Researcher: The target is a kinase from Alphaproteobacteria, possibly just one domain of it: MKTLIAFAGLPGTGKSTIARALSAKTGAVYLRVDEIETIMLAHAPDRDIGSESYEILAALATSNLALGHTVITDCVNPWALTREMFAEAAARADARFLGVEIICSDPAIHRLRVEERPIDIPGWKKPTWQDVIARDYAGWSIADIRIDTAGSSVEQAVSQIISNL

The starting design is a 75-residue minibinder: PSRRLRRFVERLSLRRLIRLFFRYAGLFEEAARRFRASGGELDPEVFASQARQFEDFLELFEAQLPRHLAEARRR

Backbone model:
Amino acid sequence: MKTLIAFAGLPGTGKSTIARALSAKTGAVYLRVDEIETIMLAHAPDRDIGSESYEILAALATSNLALGHTVITDCVNPWALTREMFAEAAARADARFLGVEIICSDPAIHRLRVEERPIDIPGWKKPTWQDVIARDYAGWSIADIRIDTAGSSVEQAVSQIISNL
Amino acid sequence: PSRRLRRFVERLSLRRLIRLFFRYAGLFEEAARRFRASGGELDPEVFASQARQFEDFLELFEAQLPRHLAEARRR
């Protein structure tokens, strides 16, 4: 069944690594908000981005779901508000919604990943550790799947997600 | 509410705000129902977090109403 697999998680948790590996294994369409925001900021560097990048991501997700593709949305997804935006996007395409929260419960590992993470989008501005811990983010206690990368490998995470499809 | 959340809500159209309000209210009602049905055995911090998120959204939604009303009157 076509599914919107909506990821949530702070930078440095391994979210994008898992999302990309899942896409490679399943053929799901991969949509990443950082690509949209990087271009938006390149054209207007002083822009204070609001909901626009999330609205674009949700619209593209609905369109691809309507074509019969499973879709992965890769963003921090920090509030019930944004998570419901993606649930609405899936409902508009008559698609299943699967919420996946990625956390890293070991703060030393999390900090190391944030600080050593390579820049993988030209022009993207990597957050500092302080940016990450200060980020307004609400845990997704009602996510369908919660994965702690302090205790799970990328392959284990991908297998767990696939088993729920 | 954070500056990031405030900006997010500010940029949404009124129609989108209303649809998300009803979805969000539904989540809170379901959380409350499950908490009561469990006899309070669900983690109180989970319920409180959902309540705080809903309160933040309501505050920001209310703050947007004067702008949307002014837009409607100009029609």

Where does it sit?

Modeller: Its first helix lies against the target's Trp79 and the Asp48 to Glu52 stretch. Its second runs along the target helix bearing Leu81, Glu84, Met85 and Glu88, and its third reaches the loop around Ala138 and Ser141. Every structure and outcome here is a computed view of the interface, with no laboratory measurement behind it.

Researcher: The binder's Arg11 forms a salt bridge with the target's Glu52, hydrogen-bonds to the Asp48 backbone and rests on Gly50. How does Arg11 to Gly change engagement?

Modeller: Predicted engagement is about unchanged, so the starting design remains the reference. Gly11 makes only a backbone hydrogen bond to the target's Ser51. The salt bridge seems dispensable, perhaps because water competes for those charges.

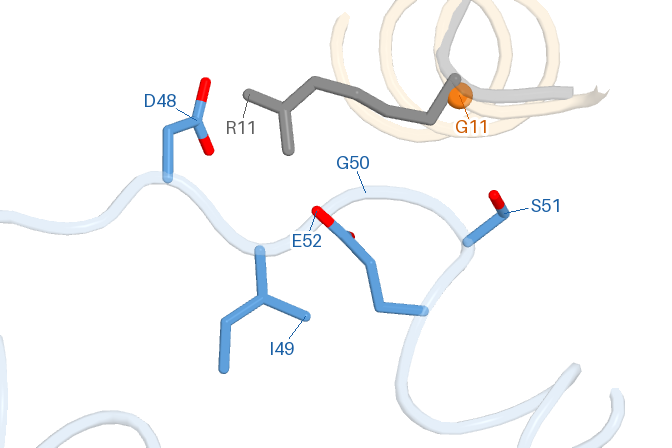
Arg11 to Gly near the target's Asp48, Ser51 and Glu52, with the old side chain gray, the new residue orange and the target blue. Only one of the repeated predictions is pictured each time, with dashes for its possible hydrogen bonds; a bond that most other predictions lack is treated as absent in the text.

Researcher: The binder's Leu20 packs against the target's Leu81, Glu84 and Met85, and Tyr24 against Ala80 and Leu81. How does Leu20 to Arg with Tyr24 to Val compare with the reference?

Modeller: It falls far short in predicted affinity, and no reliable binding position emerges. Putting a charge on a greasy patch could be costly, but this pair cannot separate the two substitutions.

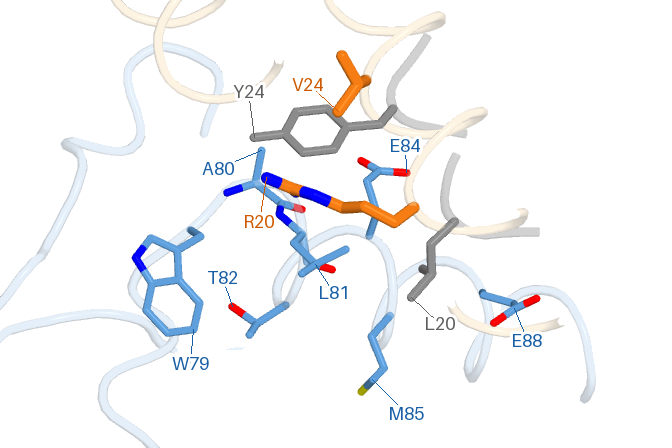
Leu20 to Arg and Tyr24 to Val, overlaid on the earlier pose, near the target's Ala80, Leu81 and Met85.

Researcher: Now Leu20 to Arg comes with Leu27 to Ala, whose leucine touches the target's Glu84. Does that help or hurt?

Modeller: It is predicted to hurt badly. Arg20 forms salt bridges with the target's Glu84 and Glu88 but leaves Met85, and Ala27 has no stable contact. Arg20 is common to both poor variants, which suggests that salt bridges cannot replace the leucine's hydrophobic packing.

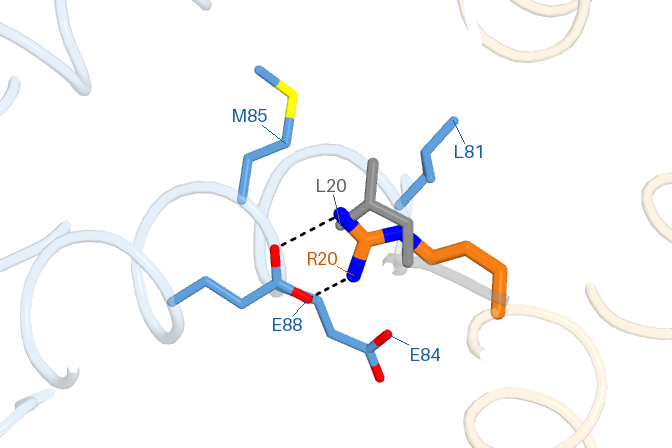
Leu20 to Arg beside the target's Leu81, Glu84, Met85 and Glu88.

Researcher: The binder's Ser2 touches and hydrogen-bonds to the target's Asp136. Does the Ser2 to Ala variant retain less affinity?

Modeller: Yes, it is predicted to retain less. Ala2 still touches Asp136 but has no hydroxyl, and the hydrogen bond is gone, a likely cause. The neighbouring Arg3 also loses its salt bridge to the target's Asp48.

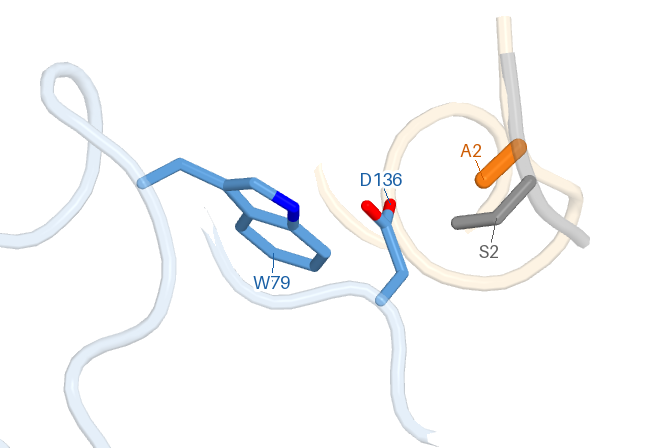
Ser2 to Ala near the target's Trp79 and Asp136.

Researcher: The binder's Tyr24 lies on the target's Ala80 and Leu81, while Gln50 only grazes Ser141 and Ile142. How does Tyr24 to Ala with Gln50 to Glu affect engagement?

Modeller: Modelled engagement stays about level. Ala24 makes no lasting contact, and Glu50 just brushes Ser141. The aromatic ring appears unnecessary, unless the two effects cancel.

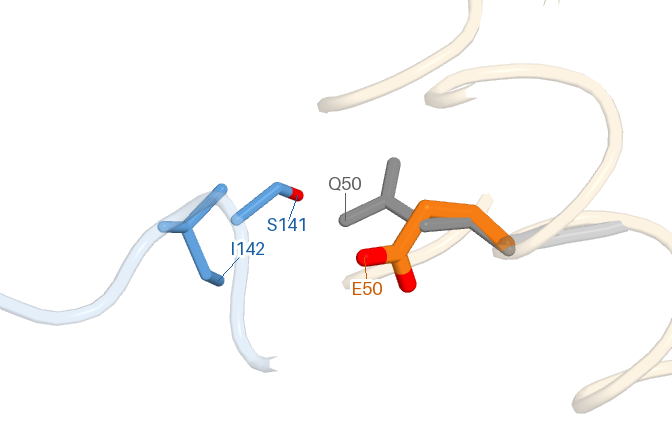
Gln50 to Glu near the target's Ser141 and Ile142.

Researcher: The binder's Arg4 packs against the target's Trp79 and the like-charged Arg135, and Arg11 pairs with Glu52. How does Arg4 to Ile with Arg11 to Leu compare?

Modeller: Its predicted affinity is far below the reference's, with no trustworthy placement on the target. Since glycine is tolerated at 11, losing that arginine alone is an unlikely explanation. Either Arg4 matters or leucine suits the polar surroundings of 11 poorly, or both.

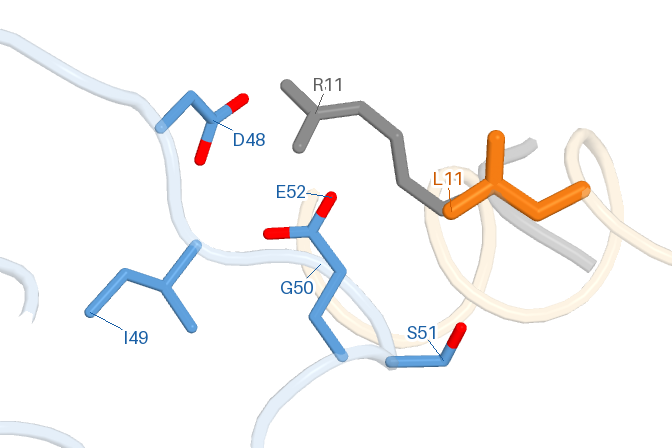
Arg11 to Leu near the target's Asp48, Gly50 and Glu52.

Researcher: Back at the binder's Ser2, which hydrogen-bonds to the target's Asp136, does Ser2 to Arg help or hurt?

Modeller: It hurts predicted binding. Despite its opposite charge, Arg2 scarcely reaches Asp136. Together with the alanine result, this suggests that the spot wants a short hydrogen-bond donor.

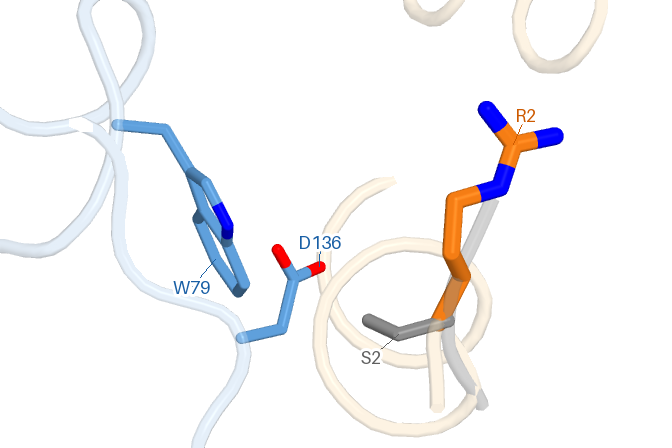
Ser2 to Arg near the target's Trp79 and Asp136.

Researcher: Take Tyr24 to Val with Gln50 to Glu, replacing the ring on the target's Ala80 and Leu81 and the amide near Ser141. Does this variant retain less affinity?

Modeller: No, it is predicted to hold more, and it becomes the reference. Val24 packs against the target's Ala80 and Glu84, Glu50 hydrogen-bonds to Ser141, and the binder's Leu27 now reaches Ile142. The alanine version also has Glu50, so valine makes the difference between them, perhaps by staying compact while still touching the target.

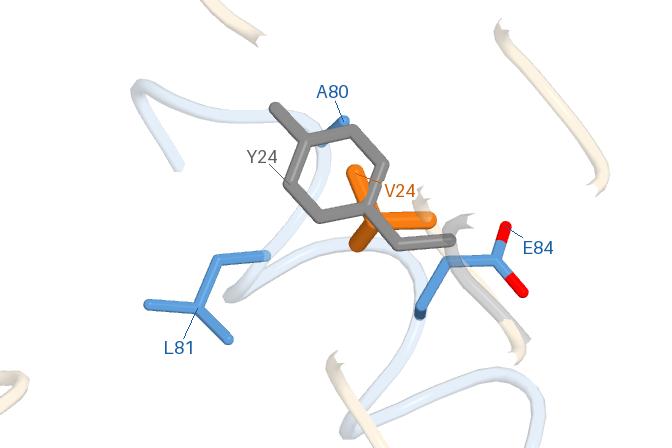
Tyr24 to Val beside the target's Ala80, Leu81 and Glu84.

Researcher: The binder's Val46 now only skims the target's Ser141. What does Val46 to Glu do to engagement?

Modeller: Computed engagement hardly moves. Glu46 rests against Ser141 without forming a hydrogen bond, which probably adds little at the rim of the interface.

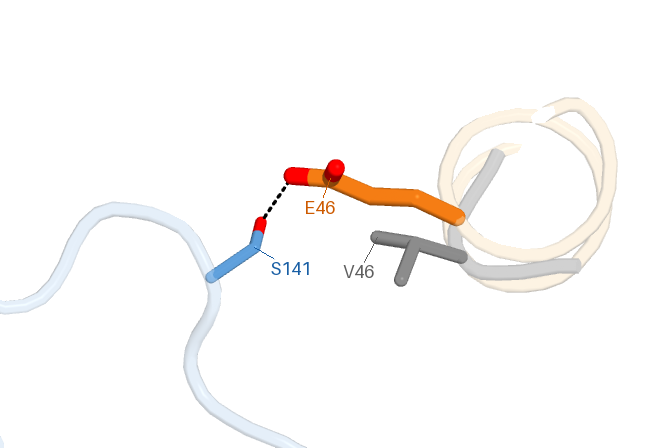
Val46 to Glu beside the target's Ser141.

Researcher: The binder's Arg11 contacts the target's Asp48, Gly50 and Glu52, and Leu12 packs against Ser51 and Glu55. How does Arg11 to Tyr with Leu12 to His compare?

Modeller: It is predicted to fall far short, and its position on the target is uncertain. Two rings may crowd this turn between the binder's helices, though neither can be blamed individually.

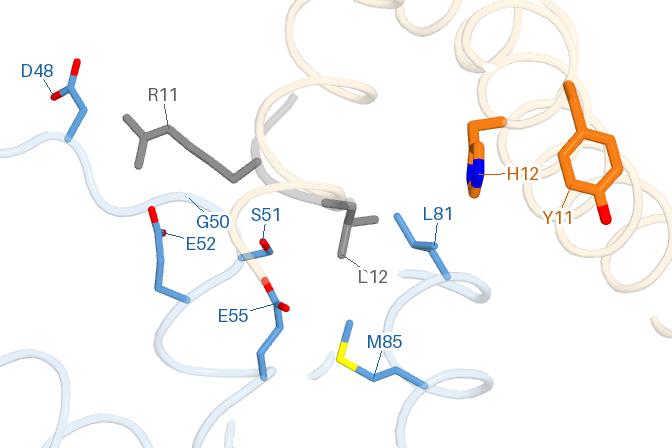
Arg11 to Tyr and Leu12 to His, overlaid on the earlier pose, near the target's Ser51, Glu52 and Glu55.

Researcher: The binder's Leu27 touches the target's Glu84 and Ile142. Does Leu27 to Arg help or hurt?

Modeller: Neither, by prediction. Arg27 forms a salt bridge with Glu84 and still touches Ile142. However, the binder's Val24 leaves the target's Ala80 and Glu50 loses its hydrogen bond to Ser141, so gains and losses may balance.

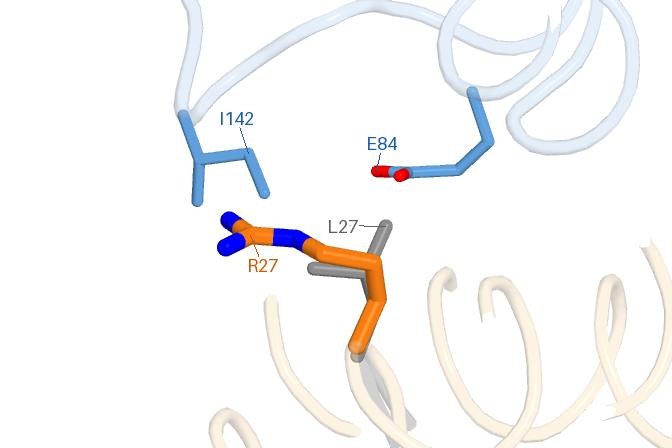
Leu27 to Arg beside the target's Glu84 and Ile142.

Researcher: The binder's Leu12 sits on the target's Ser51 and Glu55, and Arg19 pairs with Glu88 near the like-charged Arg92. Does Leu12 to Ile with Arg19 to Lys retain less affinity?

Modeller: Yes, predicted affinity drops. Lys19 keeps the salt bridge, whereas Ile12 trades its packing for a backbone hydrogen bond to Ser51. The binder's Arg7 and Phe8 also lose touch with the target's Gly50. Isoleucine's branch near the backbone may disturb the turn, but the lysine could contribute too.

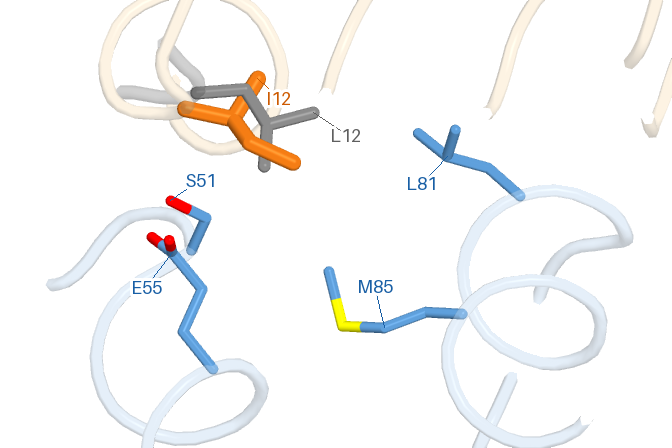
Leu12 to Ile near the target's Ser51, Glu55, Leu81 and Met85.

Researcher: How does Leu27 to Ala alone change engagement, given the leucine's contacts with the target's Glu84 and Ile142?

Modeller: It strengthens predicted engagement, and this variant becomes the reference. Ala27 still touches Glu84, the binder's Val24 gains the target's Leu81, and the binder's Glu30 and Arg34 reach Ile142. A smaller side chain plausibly lets the helix settle closer. This also points to Arg20 as the problem in their earlier pairing, though that variant still had Tyr24 and Gln50.

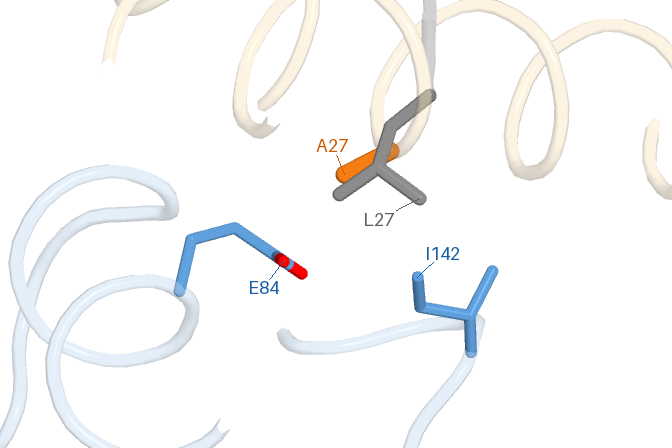
Leu27 to Ala near the target's Glu84 and Ile142.

Researcher: The binder's Glu50 now lies on the target's Gly139 and hydrogen-bonds to both the backbone and side chain of Ser141. How does reverting Glu50 to Gln compare?

Modeller: It closely matches the reference in predicted affinity, so Glu50 stays. Gln50 makes the same contacts, suggesting that the charge is unnecessary and that the earlier gain owes more to Val24.

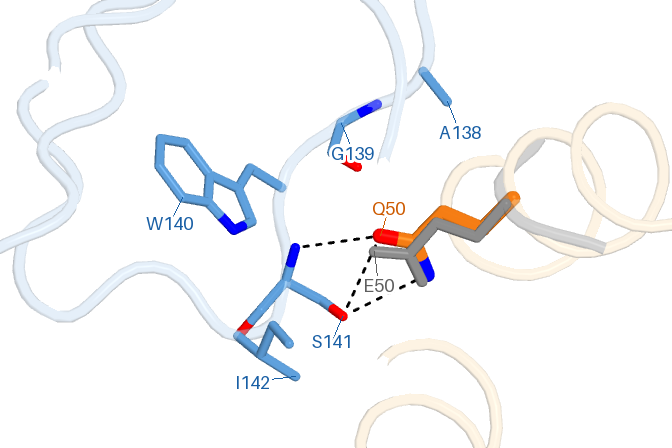
Glu50 to Gln beside the target's Gly139 and Ser141.

Researcher: Does Glu50 to Ile, at that same contact with the target's Gly139 and Ser141, help or hurt?

Modeller: It is expected to hurt binding. Ile50 hardly touches Ser141, while the binder's Val46 and Ser49 lose packing on the same target loop. Glutamate and glutamine can both hydrogen-bond there, which a hydrocarbon side chain cannot, and that probably explains the difference.

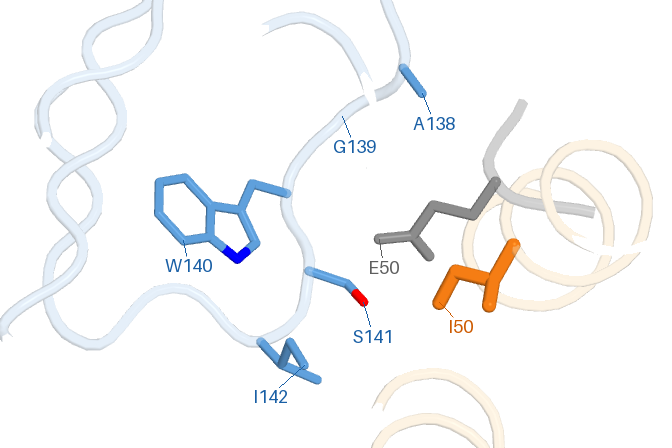
Glu50 to Ile near the target's Ala138, Gly139 and Ser141.

Researcher: The binder's Leu5 packs against the target's Trp79, and Arg11 still holds Asp48 and Glu52. Does Leu5 to Phe with Arg11 to Gly retain less affinity?

Modeller: No, it is predicted to retain about the same. Phe5 touches both Trp79 and the target's Leu81, while Gly11 makes little contact. New hydrogen bonds from the binder's Arg4 and Arg7 to the target backbone between Asp48 and Gly50 may compensate.

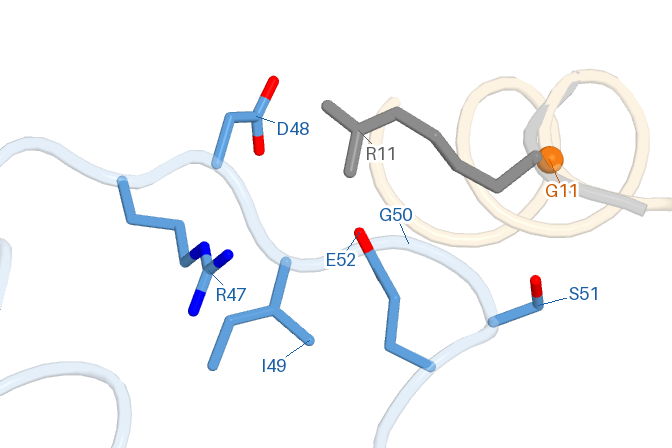
Arg11 to Gly near the target's Asp48, Ser51 and Glu52.

Researcher: The binder's Gln53 packs against the target's Trp79 and Ala138 and hydrogen-bonds to Asp136 and the Pro78 backbone. How does Gln53 to Asn, with Leu5 to Phe at the Trp79 contact, affect engagement?

Modeller: Predicted engagement is essentially unchanged. Asn53 keeps the packing and hydrogen-bonds to the target's Ala80 backbone instead, so the shorter amide seems adequate. Phe5 again adds Leu81 without an evident benefit.

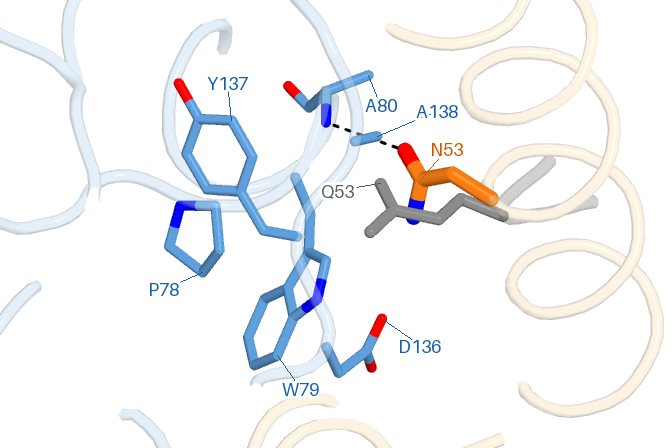
Gln53 to Asn among the target's Pro78, Trp79, Ala80, Asp136 and Ala138.

Researcher: Which design comes out best overall?

Modeller: The one carrying Tyr24 to Val, Leu27 to Ala and Gln50 to Glu. It is predicted to bind far better than the start, with a confidently modelled interface: PSRRLRRFVERLSLRRLIRLFFRVAGAFEEAARRFRASGGELDPEVFASEARQFEDFLELFEAQLPRHLAEARRR

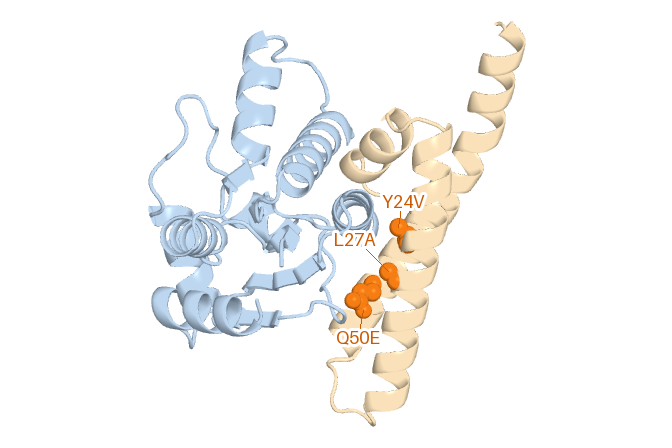
The final complex, with the target pale blue, the binder pale orange and the side chains that differ from the start as orange spheres.

Researcher: What does this target want from a binder?

Modeller: The predictions favor a hydrophobic centre on the target's Trp79, Leu81 and Met85, supplied by the binder's Leu5, Phe8 and Leu20. Phe8 makes the broadest contact, although no variant tests it. Along the second helix they favor compact side chains, valine at 24 and alanine at 27.

Around that centre, they favor serine at binder position 2 for the target's Asp136, glutamate or glutamine at 50 for Ser141, and an amide at 53. Binder arginines meet the target's acidic residues, yet added salt bridges bring no predicted gain, and the one from Arg11 appears optional.

They argue against arginine at 20, alanine or arginine at 2, and isoleucine at 50. Replacing Arg4 or Leu12, or putting leucine or tyrosine at 11, also looks risky, though that evidence comes only from paired substitutions.